# Mutating a minibinder against an Arthrobacter bacteriocin

The starting design was a 79-residue minibinder that paired its third strand with a strand of the target, a lactococcin 972 family bacteriocin from Arthrobacter.

Target sequence: MSFKKKFALLGLTAALSAGALAPAMAASMNVGGGVLEYGTNGSVAYSNYFHARMNHYSTVQANGANYSSGCTVANAWSFKSVTQIPGVSYQYFYNFC

Starting binder: MEFAIIITPEGITIIFPENENGGGNVAHFPDVKMSEKTAKRMERKFREFAKRSNLSDEELFQRMVRAVERARDDDDFEF

Predicted starting complex, target first:
């Protein structure tokens, strides 16, 4: 049982969307003590994570399959992207290792 | 567990930013439309559901994702 009754206001910083060719969503969030950059740009769905003090990785889930960056040392960006397919919903993860 | 339902012109984003391992899960739904009132109702009902369950944070996240996917077609929430 790990549910915490805490309403935190999460800041959403919507990064500038590139063009209007295909559905695109780019976001940058301060989460987990680091910065998650994620979304779609018309070509890829991506999940990139930076943490200054902890080793980490990031993941894109597409069509039920996870695609991960591998463990990345502290003070570096992890990167993962997959080809964007219209109509597919994506999930984005960050985690520590 | 903290979570947020974020509504923007680009769609709906669900984030569970602090899992058991300290990491987080994000889902984005560009084609789902939901009013703020509906999102607040979903948030309240989900908190009640999570309080009564023994599900892991990952299982809870997937239940929320499923509920948002269904909300495109229905106002009732099943988690």
């Amino acid at each position: 049982m790990s549910f915490k009754k805490k309403f935190a206001l999460l800041g959403l910083t919507a990064a500038l969307s590139a063009g209007a060719l295909a559905p695109a969503m780019a976001a940058s969030m301060n989460v987990g003590g680091g910065v998650l950059e994620y979304g779609t740009n018309g070509s890829v769905a991506y999940s990139n994570y930076f943490h200054a003090r902890m080793n980490h990785y990031s993941t894109v889930q597409a069509n039920g399959a996870n695609y991960s960056s591998g463990c990345t040392v502290a003070n570096a960006w992890s990167f993962k992207s997959v080809t964007q397919i219209p109509g597919v919903s994506y999930q984005y993860f960050y985690n520590f290792c | 567990m903290e979570f947020a339902i974020i509504i923007t012109p680009e769609g709906i984003t669900i984030i569970f930013p602090e899992n058991e391992n300290g990491g987080g899960n994000v889902a984005h739904f560009p084609d789902v439309k939901m009013s703020e009132k509906t999102a607040k109702r979903m948030e309240r009902k989900f908190r009640e559901f999570a309080k009564r369950s023994n599900l892991s944070d990952e299982e809870l996240f997937q239940r929320m994702v499923r509920a948002v996917e269904r909300a495109r077609d229905d106002d009732d929430f099943e988690f």

Binder G24 and V26 made backbone hydrogen bonds with target Y94 and Y92, while binder I15 and H28 rested against target M29 and M25, respectively. From the binder's second helix, F61 and Q62 reached target Q91. All structures and binding effects here came from computation, not experiment.

Each variant was built from, and compared with, the parent, meaning the best design so far. Mutations always refer to the binder.

## A4M + N21Q

Binder A4, in the first strand, had no steady target contact, and loop residue N21 grazed target N95 and F96. The pair was predicted to destabilize the complex. The variant could not be placed reliably, leaving the cause unclear.

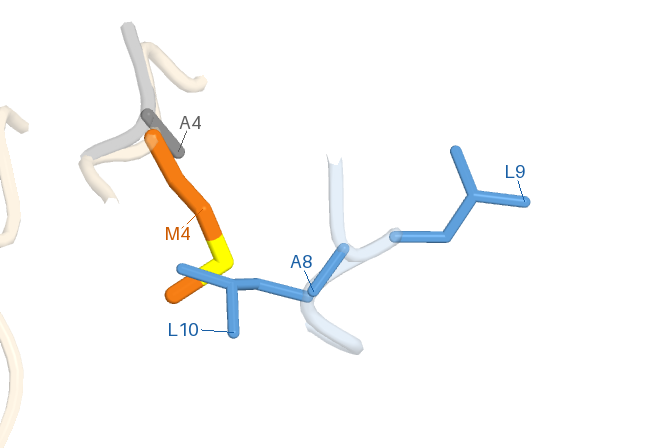
A4M overlaid on the parent's pose near target A8, L9 and L10, with the old side chain gray, the new one orange and target residues blue. Each close-up shows one of several predicted models, with close polar atoms joined by dashes; the discussion ignores those that don't recur across predictions.

## V26P + E43L

Binder V26 touched target Y38 and Y92, whereas E43, in the first helix, had no lasting partner. Destabilization was predicted, and no dependable pose emerged. Proline lacks a backbone NH and may have disrupted strand pairing, though its effect was not isolated.

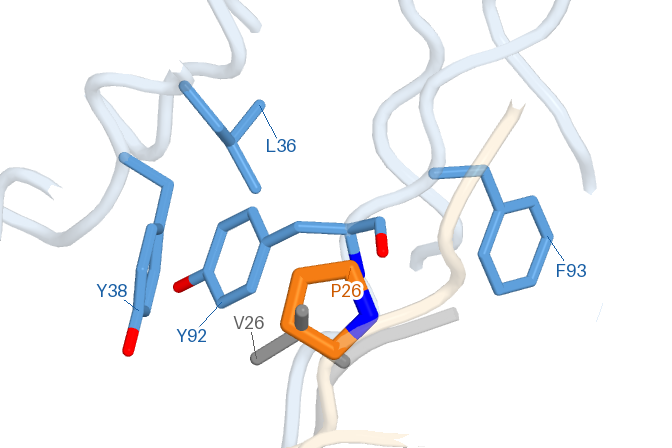
V26P overlaid on the parent's pose, with target L36, Y38, Y92 and F93.

## M1Y + E43F

The binder's terminal M1 brushed target F3, and E43 lay outside the interface. Making both aromatic was predicted to destabilize the complex. There was no trustworthy pose to explain why.

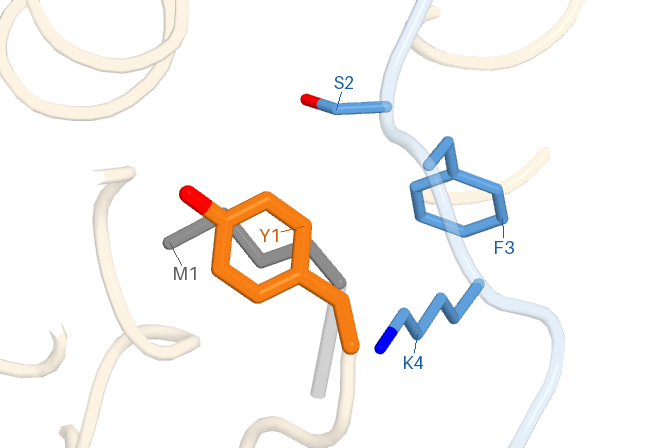
M1Y overlaid on the parent's pose, with target S2, F3 and K4.

## N25M + F29I

In the binder's third strand, N25 lay against target F93, while F29 had no steady contact. This variant was predicted to stabilize the complex greatly and became the parent.

Binder M25 still met F93, and I29 stayed out of contact. As the pose shifted, binder Q62 switched its hydrogen bond from target Q91 to Q61, and binder E69 gained one to target S89. Binder I6 and V26 lost their packing against target L12 and Y92. Methionine plausibly suited an aromatic neighbor better than polar asparagine did, but F29I may also have contributed.

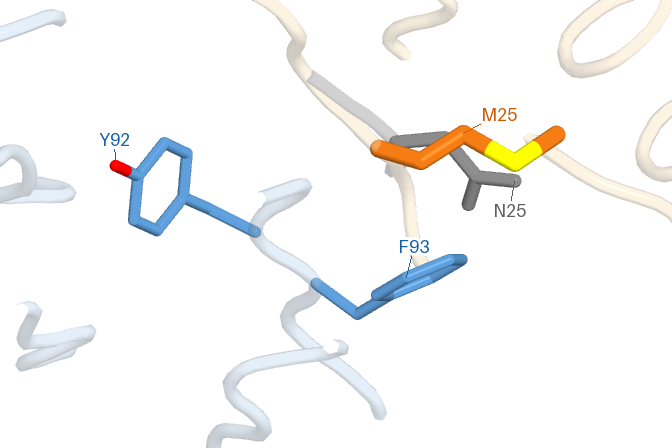
N25M beside target Y92 and F93.

## I12V + M25W

Binder I12, in the second strand, had no regular partner, and binder M25 leaned on target F93. The prediction was a large destabilization. W25 still reached F93, and binder A27 met target Q91 in a shifted pose. The bulky indole may have fitted poorly, or the smaller valine may have loosened the binder's own packing.

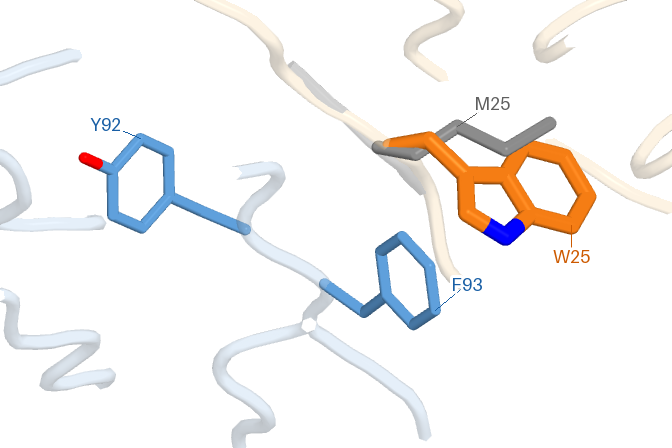
M25W beside target Y92 and F93.

## I5L + T13S + H28D

Across the binder's strands, I5 had no steady contact, T13 grazed target Y38, and H28 rested on target M25. Together the mutations were predicted to destabilize the complex strongly.

L5 and S13 made no lasting contact, D28 only skimmed target Y38 and Y90, and the hydrogen bonds to target Q61 and S89 disappeared. A short, charged side chain was probably a poor substitute for a ring beside methionine.

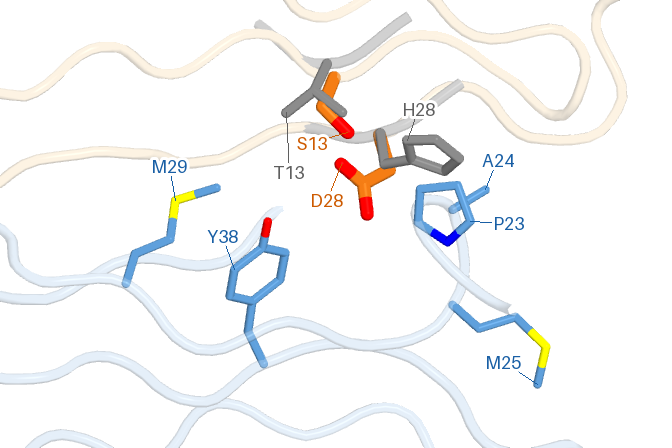
H28D and T13S, with target M25, M29 and Y38.

## G22Y + E43D + R47F

Binder loop residue G22 lightly touched target F96, while E43 and R47 in the first helix had no steady partners. A much less stable complex was predicted, without a reliable pose. Reduced loop flexibility or aspartate's low helix propensity could have contributed.

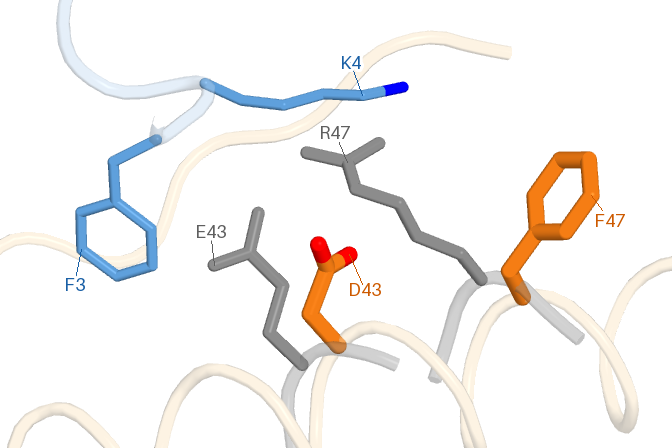
E43D and R47F overlaid on the parent's pose, with target F3 and K4.

## E2D + V32S

Neither binder loop residue held a steady contact in this parent, although E2 had formed a salt bridge with target K6 in the starting design. The pair was predicted to stabilize the complex and was carried forward.

D2 brushed target S2 and K4, and S32 had no partner. Binder Q62 moved its hydrogen bond back to target Q91, while binder E69 lost its bond to target S89. These contacts did not clearly explain the gain.

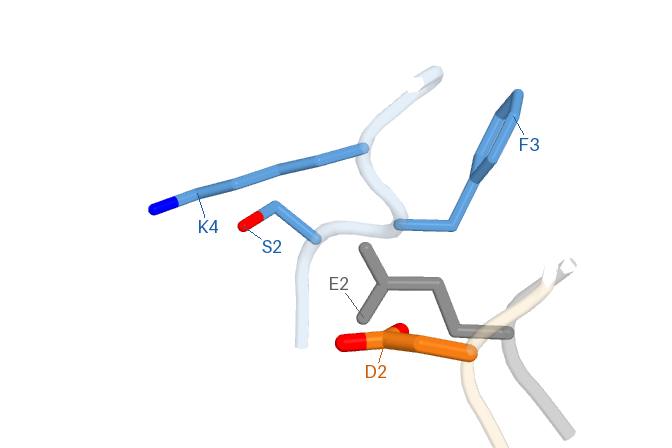
E2D near target S2, F3 and K4.

## G22E + E43K

Binder G22 skimmed target F96, and E43 remained outside the interface. These mutations were predicted to destabilize the complex substantially. E22 only grazed target N95, K43 found no partner, and binder P17 lost its backbone hydrogen bond to target Y94. The loop may have needed a shape that glycine adopts more easily.

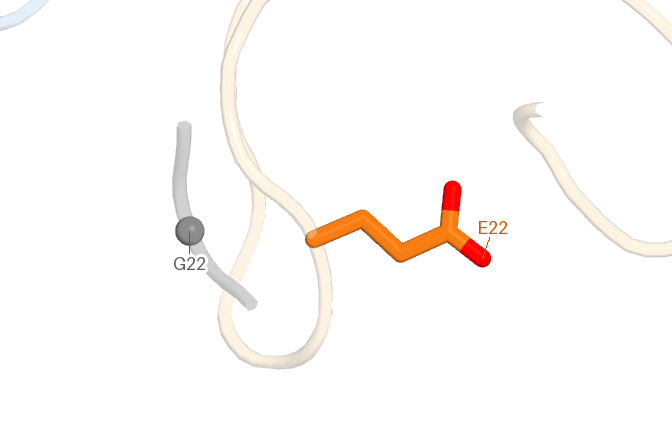
G22E, with the parent laid onto the new pose and no target residue close enough to draw.

## A4M + I15M

Binder A4 now sat against target K6, and I15, in the second strand, against target M29. The modelled effect was destabilizing. M15 reached target V31 and Y94 as well as M29, but M4 lost the K6 contact. That loss, or the cost of ordering flexible methionines, may have outweighed the added packing.

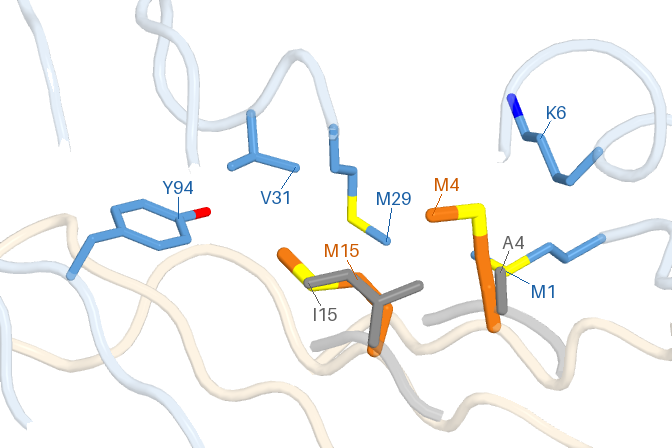
I15M and A4M, with target K6, M29, V31 and Y94.

## G24Y + V26H

Binder G24 and V26 paired with the backbone of target Y94 and Y92, and V26 also touched target Y38. The variant was predicted to destabilize the complex severely, and its placement was uncertain. Larger rings may have crowded the paired strands.

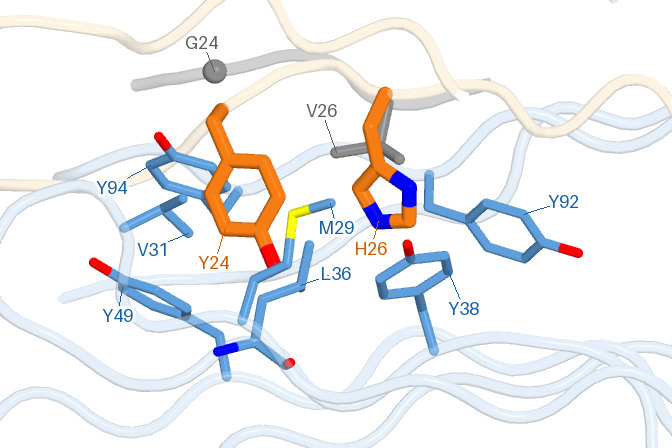
V26H and G24Y overlaid on the parent's pose, with target L36, Y38, Y92 and Y94.

## N19D + G23N

In the binder loop before the third strand, N19 brushed target N95, and G23 brushed target Y94, N95 and F96. Strong destabilization was predicted.

D19 lost contact, yet N23 settled against N95 and hydrogen-bonded to the F96 backbone, and binder V26 gained target L36. The added contacts did not account for the result, which might have reflected loop strain.

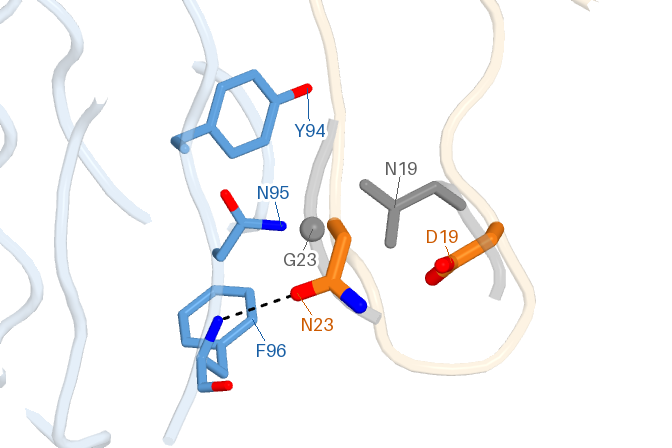
G23N and N19D beside target Y94, N95 and F96.

## H28V + E43Q

Binder H28 lay against target M25, while E43 had no steady contact. This combination was predicted to destabilize the complex. V28 met target Y38 instead, and Q43 stayed unengaged. As with H28D, giving up the ring's contact with methionine was a plausible cost.

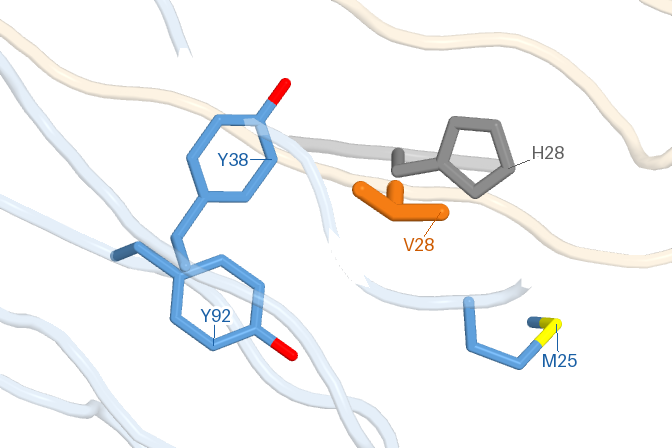
H28V with target M25, Y38 and Y92.

## F3D + A4Y + Q62K

Binder F3 had no steady partner, A4 touched target K6, and Q62 hydrogen-bonded to target Q91. The three mutations were predicted to destabilize the complex greatly.

D3 stayed unengaged, Y4 met target F3, and K62 merely grazed target Q61. Binder E18 gained hydrogen bonds to target G32 and Y94 as binder P17 lost its bond to Y94. Losing the Q91 bond may have mattered, as may replacing a hydrophobic residue with a charge.

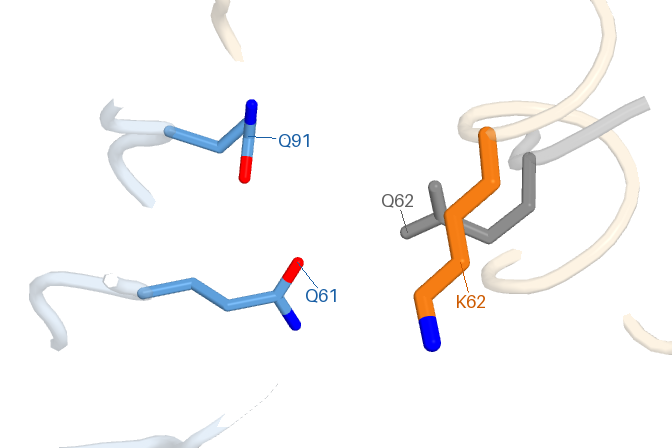
Q62K near target Q61 and Q91.

## I6V + G23N

Binder I6, in the first strand, rested on target L10, and G23 skimmed target Y94 through F96. A large loss of complex stability was predicted, with no dependable pose. G23N had now appeared in two unfavorable variants, suggesting a preference for glycine, though neither tested it alone.

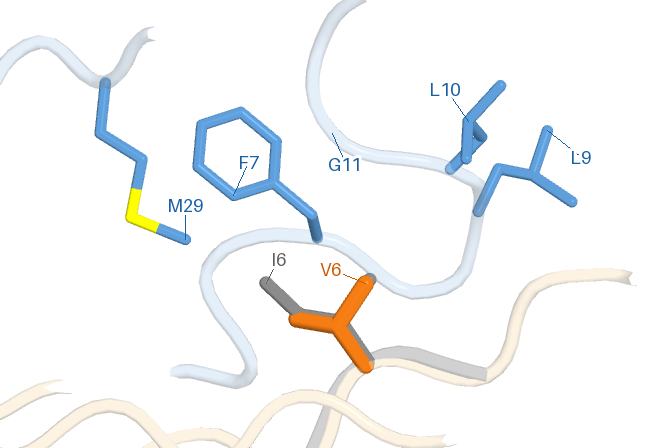
I6V overlaid on the parent's pose, with target F7, L9, L10 and M29.

## I7K + T13E + D31N

Binder strand residue I7 grazed target L10, T13 grazed target M29 and Y38, and loop residue D31 had no steady contact. The variant was predicted to stabilize the complex and became the parent.

E13 lay against target M25 and Y38 and hydrogen-bonded to Y38. K7 had no lasting contact, and N31 brushed target G87. In the shifted pose, binder A4, P9 and P17 gained packing with target F3, A14 and F7, respectively. Glutamate plausibly offered both methylenes for packing and an acceptor for the tyrosine hydroxyl, but the three mutations shared the credit.

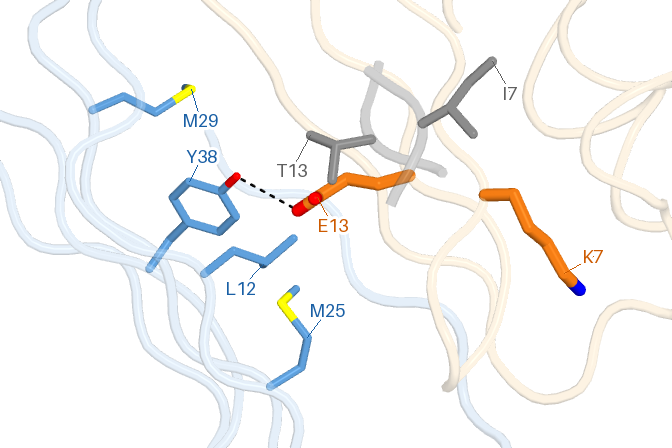
T13E and I7K, with target L12, M25, M29 and Y38.

## What this target wants from a binder

The best design carried E2D + I7K + T13E + N25M + F29I + D31N + V32S. It was predicted to form a far more stable complex than the starting design, with a confidently modelled interface.

Final binder: MDFAIIKTPEGIEIIFPENENGGGMVAHIPNSKMSEKTAKRMERKFREFAKRSNLSDEELFQRMVRAVERARDDDDFEF

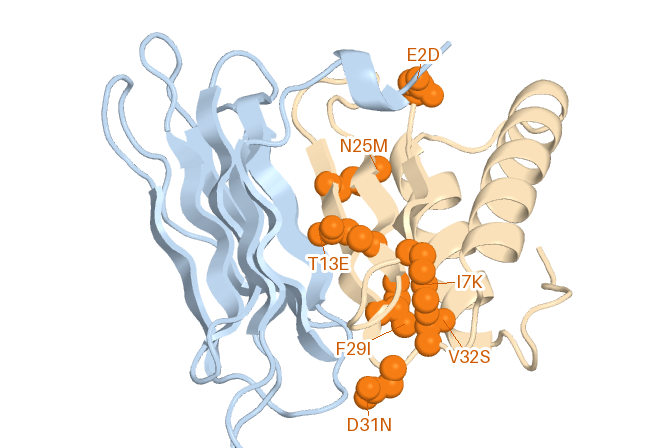
The final complex, with the target pale blue, the binder pale orange and side chains that differ from the start as orange spheres.

The predictions favored backbone pairing of binder G24, V26 and H28 with target Y94, Y92 and Y90. Along that binder strand, they favored glycine at 24, methionine at 25 against target F93, compact valine at 26 against target Y38 and Y92, and histidine at 28 against target M25.

Around it, the preferred binder had glutamate at 13 reaching target Y38, and nonpolar I15 and P17 against target F3 and F7. Its second helix supplied aromatic F61 against target Q91 and F93, with polar Q62 and E69 hydrogen-bonding to target Q91 and S89.

The predictions disfavored variants that put proline or bulkier rings into binder positions 24 to 26, replaced loop glycines 22 and 23, enlarged A4 or removed H28. Because mutations always came in groups, these preferences remained inferences, and extra contacts alone did not ensure a predicted gain.